Scientist: The target is a bacterial DUF4186 domain-containing protein: MSELDRLFQRLDASTFRRRFRLGSKERQYCLEKGPEVIDRHAADFIAQRLAAAEPRNDGKQTPMRGHPVFIAQHATATCCRGCLEKWHRIAAHQPLSAQQQRYIVTVIHAWLVKEMNR

The starting binder is: GSKVMFFLDEFMDKLEKFSKKDPEFKAAAESFIDKNKDIMDNLNDKNKGKFLKALEKKFKKKFPEMFKELLKLMKKYLGV

All structures and binding outcomes here are computed predictions, not measurements.

The first step is Met12Phe, in the binder's first helix, where methionine lies against target Thr15 and Phe16. Is it an upgrade over the start?

Colleague: Yes, a large predicted upgrade, and it becomes the running best. Phe12 keeps those contacts and adds target Arg19, while binder Asp38 gains a salt bridge to target Arg65. A flat, rigid ring probably fits this patch better than a flexible chain.

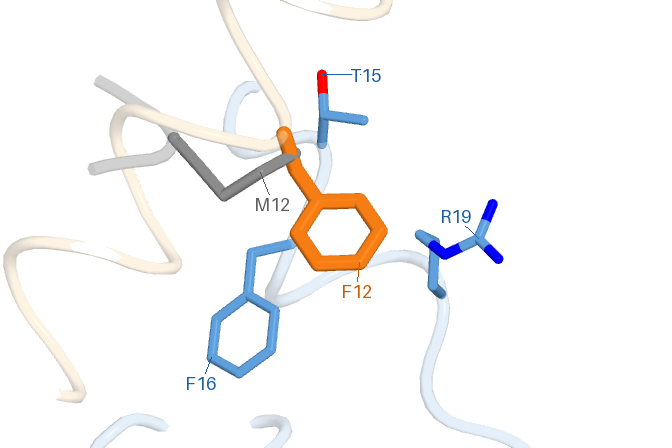
Met12Phe beside target Thr15, Phe16 and Arg19, with the old side chain gray, the new orange and target residues blue. These views use one predicted model apiece and draw its polar contacts as dashes; only those that persist from model to model count as bonds in the text.

Scientist: Binder Phe6 rests on target Gly82 and Lys86. Is Phe6Lys an upgrade?

Colleague: No, a large predicted downgrade, with no reliable placement of the binder. Lysine likely sacrifices hydrophobic packing while bringing positive charge near target Lys86.

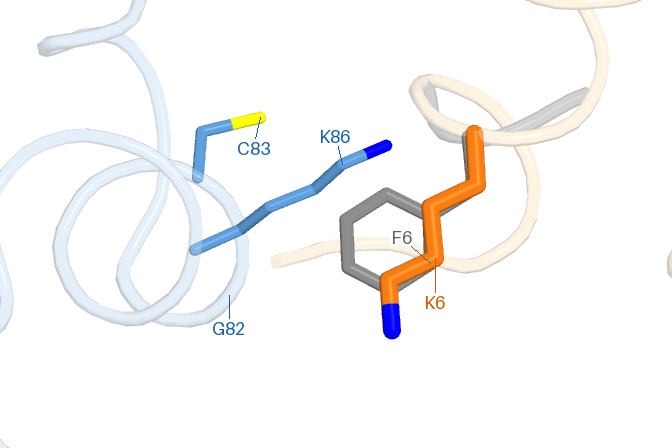
Phe6Lys laid onto the earlier pose, beside target Gly82, Cys83 and Lys86.

Scientist: Phe12His + Asp38Ile changes the new ring and the partner of target Arg65. Will the target be bound less tightly?

Colleague: Yes, less tightly, by prediction. The binder shifts, His12 touches only target Phe16, and Ile38 finds no stable partner. The smaller, more polar ring and the lost salt bridge could both contribute.

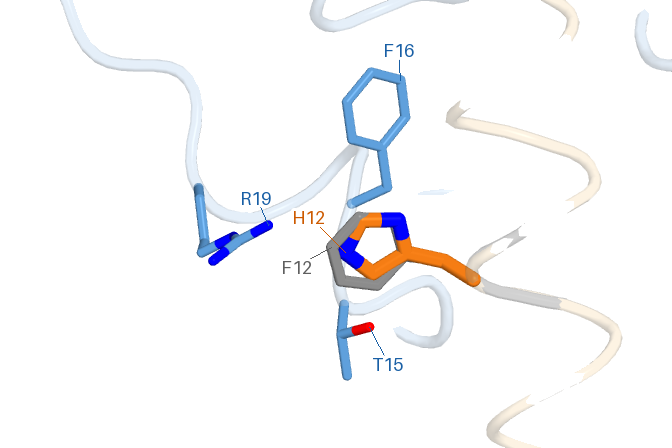
Phe12His beside target Thr15, Phe16 and Arg19, with the old binder laid onto the new pose.

Scientist: Binder Asp13 hydrogen-bonds to target Thr15, and binder Ile33 grazes target Arg19. Is the binder improved by Phe12Leu + Asp13Glu + Ile33Glu?

Colleague: It appears not; predicted binding worsens sharply. Leu12 loses target Arg19, and Glu13 only brushes Thr15. Glu33 forms a salt bridge with Arg19, apparently too little compensation.

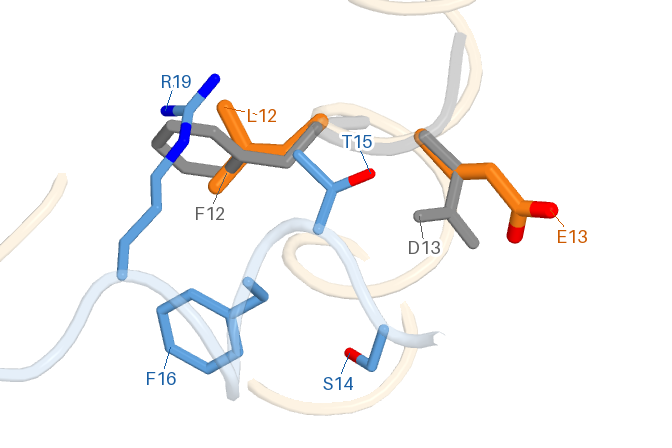
Phe12Leu + Asp13Glu beside target Ser14, Thr15, Phe16 and Arg19.

Scientist: Is Phe12Met + Ile33Val, changing both neighbours of target Arg19, an upgrade over the running best?

Colleague: No, it's a large predicted downgrade. The pose shifts, and Met12 keeps target Thr15 and Phe16 but loses Arg19, which Val33 still skims. Losing the ring is the likelier cause, given the first step.

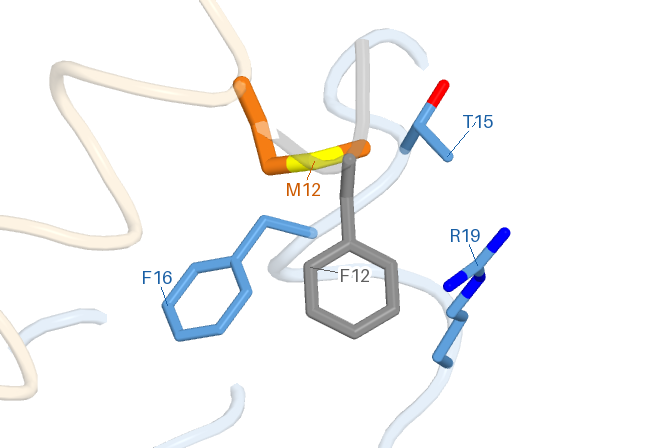
Phe12Met beside target Thr15, Phe16 and Arg19.

Scientist: Binder Phe12 covers target Thr15, Phe16 and Arg19. Is Phe12Asn alone an upgrade?

Colleague: No, a steep computed downgrade. In a shifted pose, Asn12 touches target Phe16 and hydrogen-bonds to its backbone and to target Ser14. Those bonds seem a poor substitute for a broad nonpolar face.

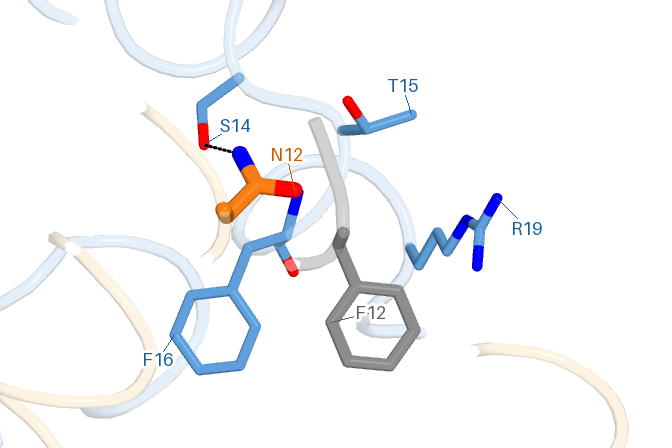
Phe12Asn beside target Ser14, Thr15, Phe16 and Arg19.

Scientist: Will the target be bound less tightly after Phe12Val + Asp38Tyr, which replaces that same ring and the acid paired with target Arg65?

Colleague: Yes, far less tightly in the model. Val12 misses target Arg19, and Tyr38 makes no lasting contact. Reduced packing and the missing charge pair may share the blame.

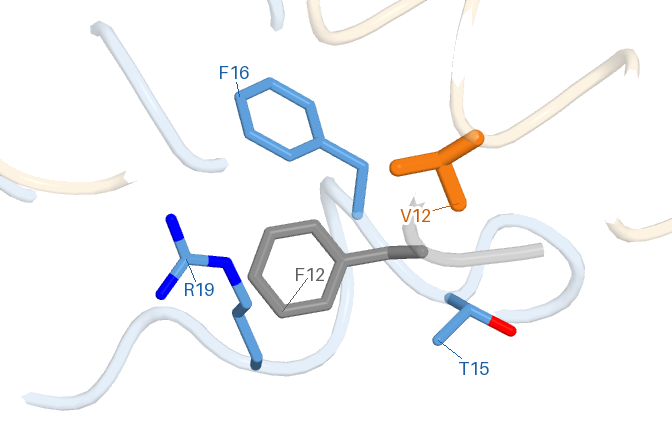
Phe12Val beside target Thr15, Phe16 and Arg19.

Scientist: Binder Leu8 leans on target Phe16, and binder Asp9 forms a salt bridge with target Arg17. Is the binder improved by Leu8Tyr + Asp9Val?

Colleague: It appears not; predicted binding worsens greatly, and no dependable pose emerges. Valine cannot pair with arginine, and tyrosine may crowd Phe16, but their effects can't be separated.

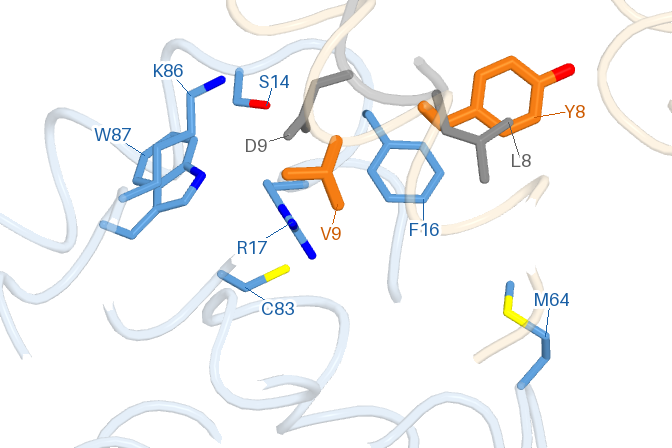
Leu8Tyr + Asp9Val with target residues including Phe16, Arg17, Lys86 and Trp87.

Scientist: Binder Glu16 hydrogen-bonds to target Thr15 and pairs with target Arg18, while binder Met40 grazes target Met64. Is Phe12Tyr + Glu16Asn + Met40Phe an upgrade over the running best?

Colleague: No, it's a predicted sideways move, so it isn't kept. Tyr12 preserves the ring's contacts, Asn16 merely rests against Thr15, and Phe40 stays peripheral. Tyrosine's similar shape seems acceptable, and the Arg18 bridge may be dispensable, unless the replacements offset one another.

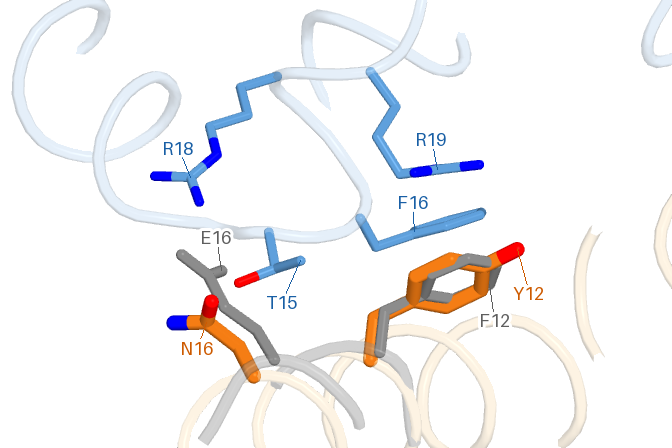
Phe12Tyr + Glu16Asn beside target Thr15, Phe16, Arg18 and Arg19.

Scientist: Is Phe12Arg an upgrade, where the ring meets target Thr15, Phe16 and Arg19?

Colleague: No, a large predicted downgrade, leaving the binder's position uncertain. A positive charge probably sits badly beside hydrophobic Phe16 and positive Arg19.

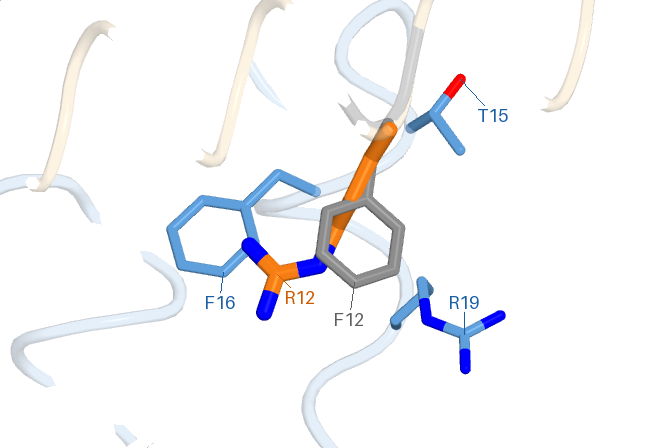
Phe12Arg laid onto the earlier pose, beside target Thr15, Phe16 and Arg19.

Scientist: In the binder, Asp13 bonds to target Thr15, Lys37 sits near the similarly charged target Arg65, and loop residue Gly79 has no regular partner. Will the target be bound less tightly after Asp13Glu + Lys37Gly + Gly79Lys?

Colleague: Yes, much less tightly, by prediction. Glu13 switches to a salt bridge with target Lys86, Gly37 brushes target Arg19, and Lys79 stays unengaged. Binder Ser2, Met5 and Glu16 all lose contacts. Giving up the Thr15 bond may hurt, and glycine may loosen the second helix.

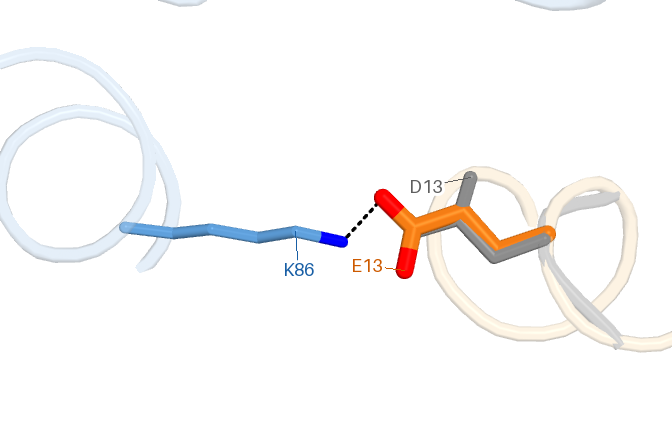
Asp13Glu beside target Lys86, with the old binder laid onto the new pose.

Scientist: On the binder's second helix, Met40 skims target Met64, while Asp41 lies against it and pairs with target Arg65. Is the binder improved by Met40Ile + Asp41Glu?

Colleague: It appears so; predicted binding improves, making this the running best. Ile40 remains marginal. Glu41 keeps the old contacts, adds packing against Arg65, and hydrogen-bonds through its backbone to target Gln61. Binder Asp9 also gains a bridge to target Lys86. Glutamate's extra reach plausibly helps, though it isn't tested alone.

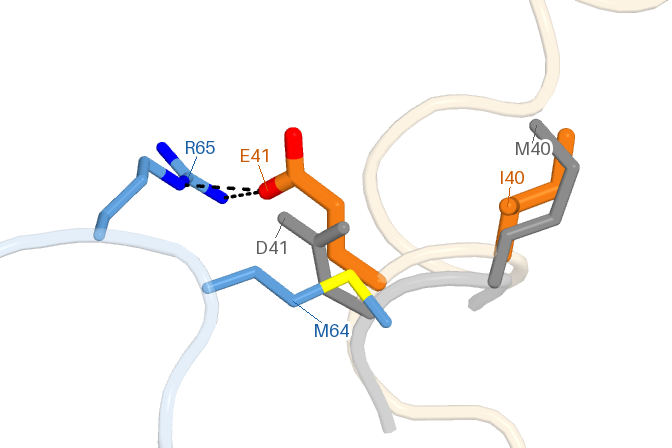
Met40Ile + Asp41Glu beside target Met64 and Arg65.

Scientist: Binder Phe12 still covers target Thr15, Phe16 and Arg19. Is Phe12Trp an upgrade over this running best?

Colleague: No, it's a predicted downgrade. Trp12 touches the same residues, so the contacts don't explain it; perhaps the larger ring fits less neatly.

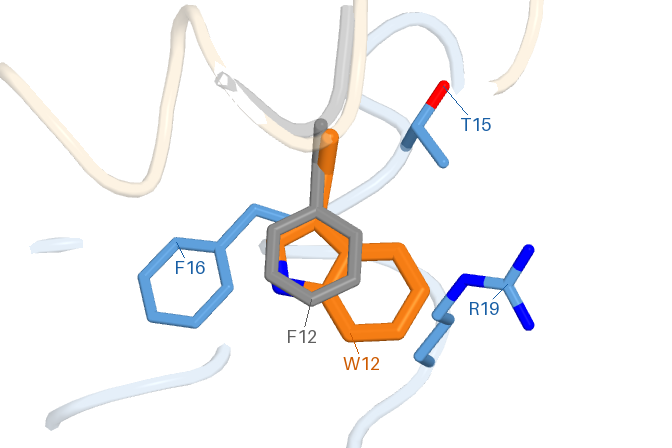
Phe12Trp beside target Thr15, Phe16 and Arg19.

Scientist: On that same patch, is Phe12Met alone an upgrade?

Colleague: No, a large computed downgrade. Met12 touches target Thr15, Phe16 and this time Arg19, while binder Asp9 loses its bridge to target Lys86. Simply reaching Arg19 seems insufficient; the ring's shape likely matters.

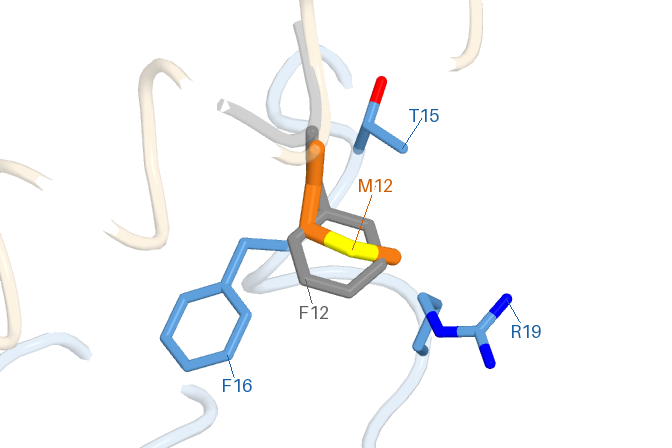
Phe12Met with target Thr15, Phe16 and Arg19.

Scientist: Leu8Phe + Asp13Ser + Glu41Gln changes binder residues touching target Phe16, Thr15 and the Arg65 patch, respectively. Will the target be bound less tightly?

Colleague: Yes, less tightly in the model. Phe8 still meets Phe16, but Ser13 loses the Thr15 hydrogen bonds. Gln41 trades its packing, salt bridge and bond to target Gln61 for a hydrogen bond to Arg65. Those losses probably outweigh anything the added ring offers.

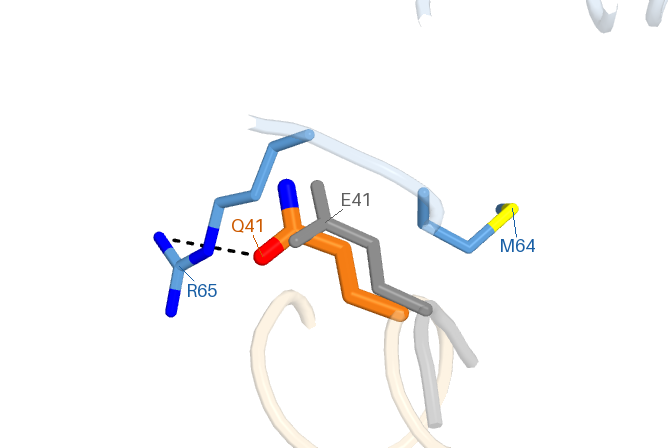
Glu41Gln beside target Met64 and Arg65.

Scientist: Binder Asp9 bridges target Arg17 and Lys86, while Gly49 and Met66, in the binder's third and fourth helices, make no consistent target contact. Is the binder improved by Asp9Glu + Gly49Tyr + Met66Glu?

Colleague: It appears so; predicted binding improves, and the replacements are kept. Glu9 retains both bridges, lies against target Phe16 and Trp87, and hydrogen-bonds to Trp87. Tyr49 and Glu66 remain unengaged, so the longer acid is a plausible cause, though not an isolated one.

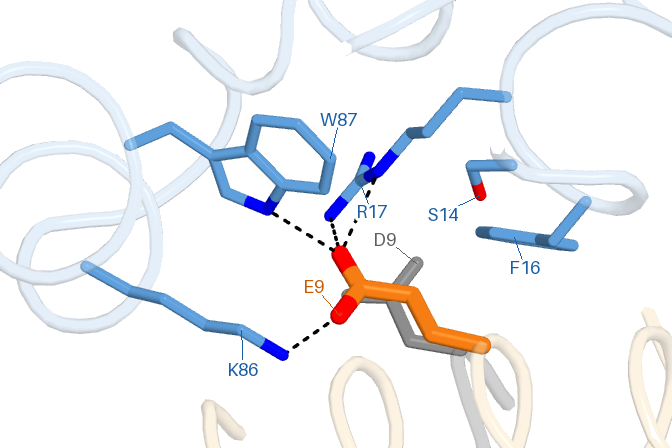
Asp9Glu beside target Ser14, Phe16, Arg17, Lys86 and Trp87.

Scientist: Which design is best overall?

Colleague: The one carrying Asp9Glu + Met12Phe + Met40Ile + Asp41Glu + Gly49Tyr + Met66Glu. Its interface is confidently modelled, and it is predicted to bind far better than the start: GSKVMFFLEEFFDKLEKFSKKDPEFKAAAESFIDKNKDIIENLNDKNKYKFLKALEKKFKKKFPEEFKELLKLMKKYLGV

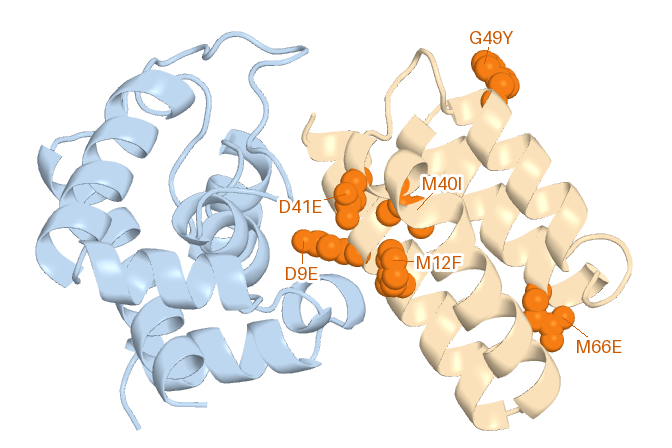
The final complex, with the target pale blue, the binder pale orange and side chains differing from the start as orange spheres.

Scientist: What does this target want from a binder?

Colleague: The predictions favor a first helix with a nonpolar face: binder Met5, Leu8 and Phe12 around target Phe16, and binder Phe6 against target Gly82 and Lys86. Position 12 gives the clearest lesson, preferring phenylalanine, with tyrosine apparently tolerated.

Around that face, they favor acids. Binder Glu9 reaches target Arg17, Lys86 and Trp87, binder Asp13 bonds to target Thr15, and binder Asp38 and Glu41 pair with target Arg65. These preferences are less certain, since they come from combined replacements.

They argue against smaller, flexible or oversized side chains at binder position 12, positive charge at 6 or 12, and removing the acids that face the target's basic residues.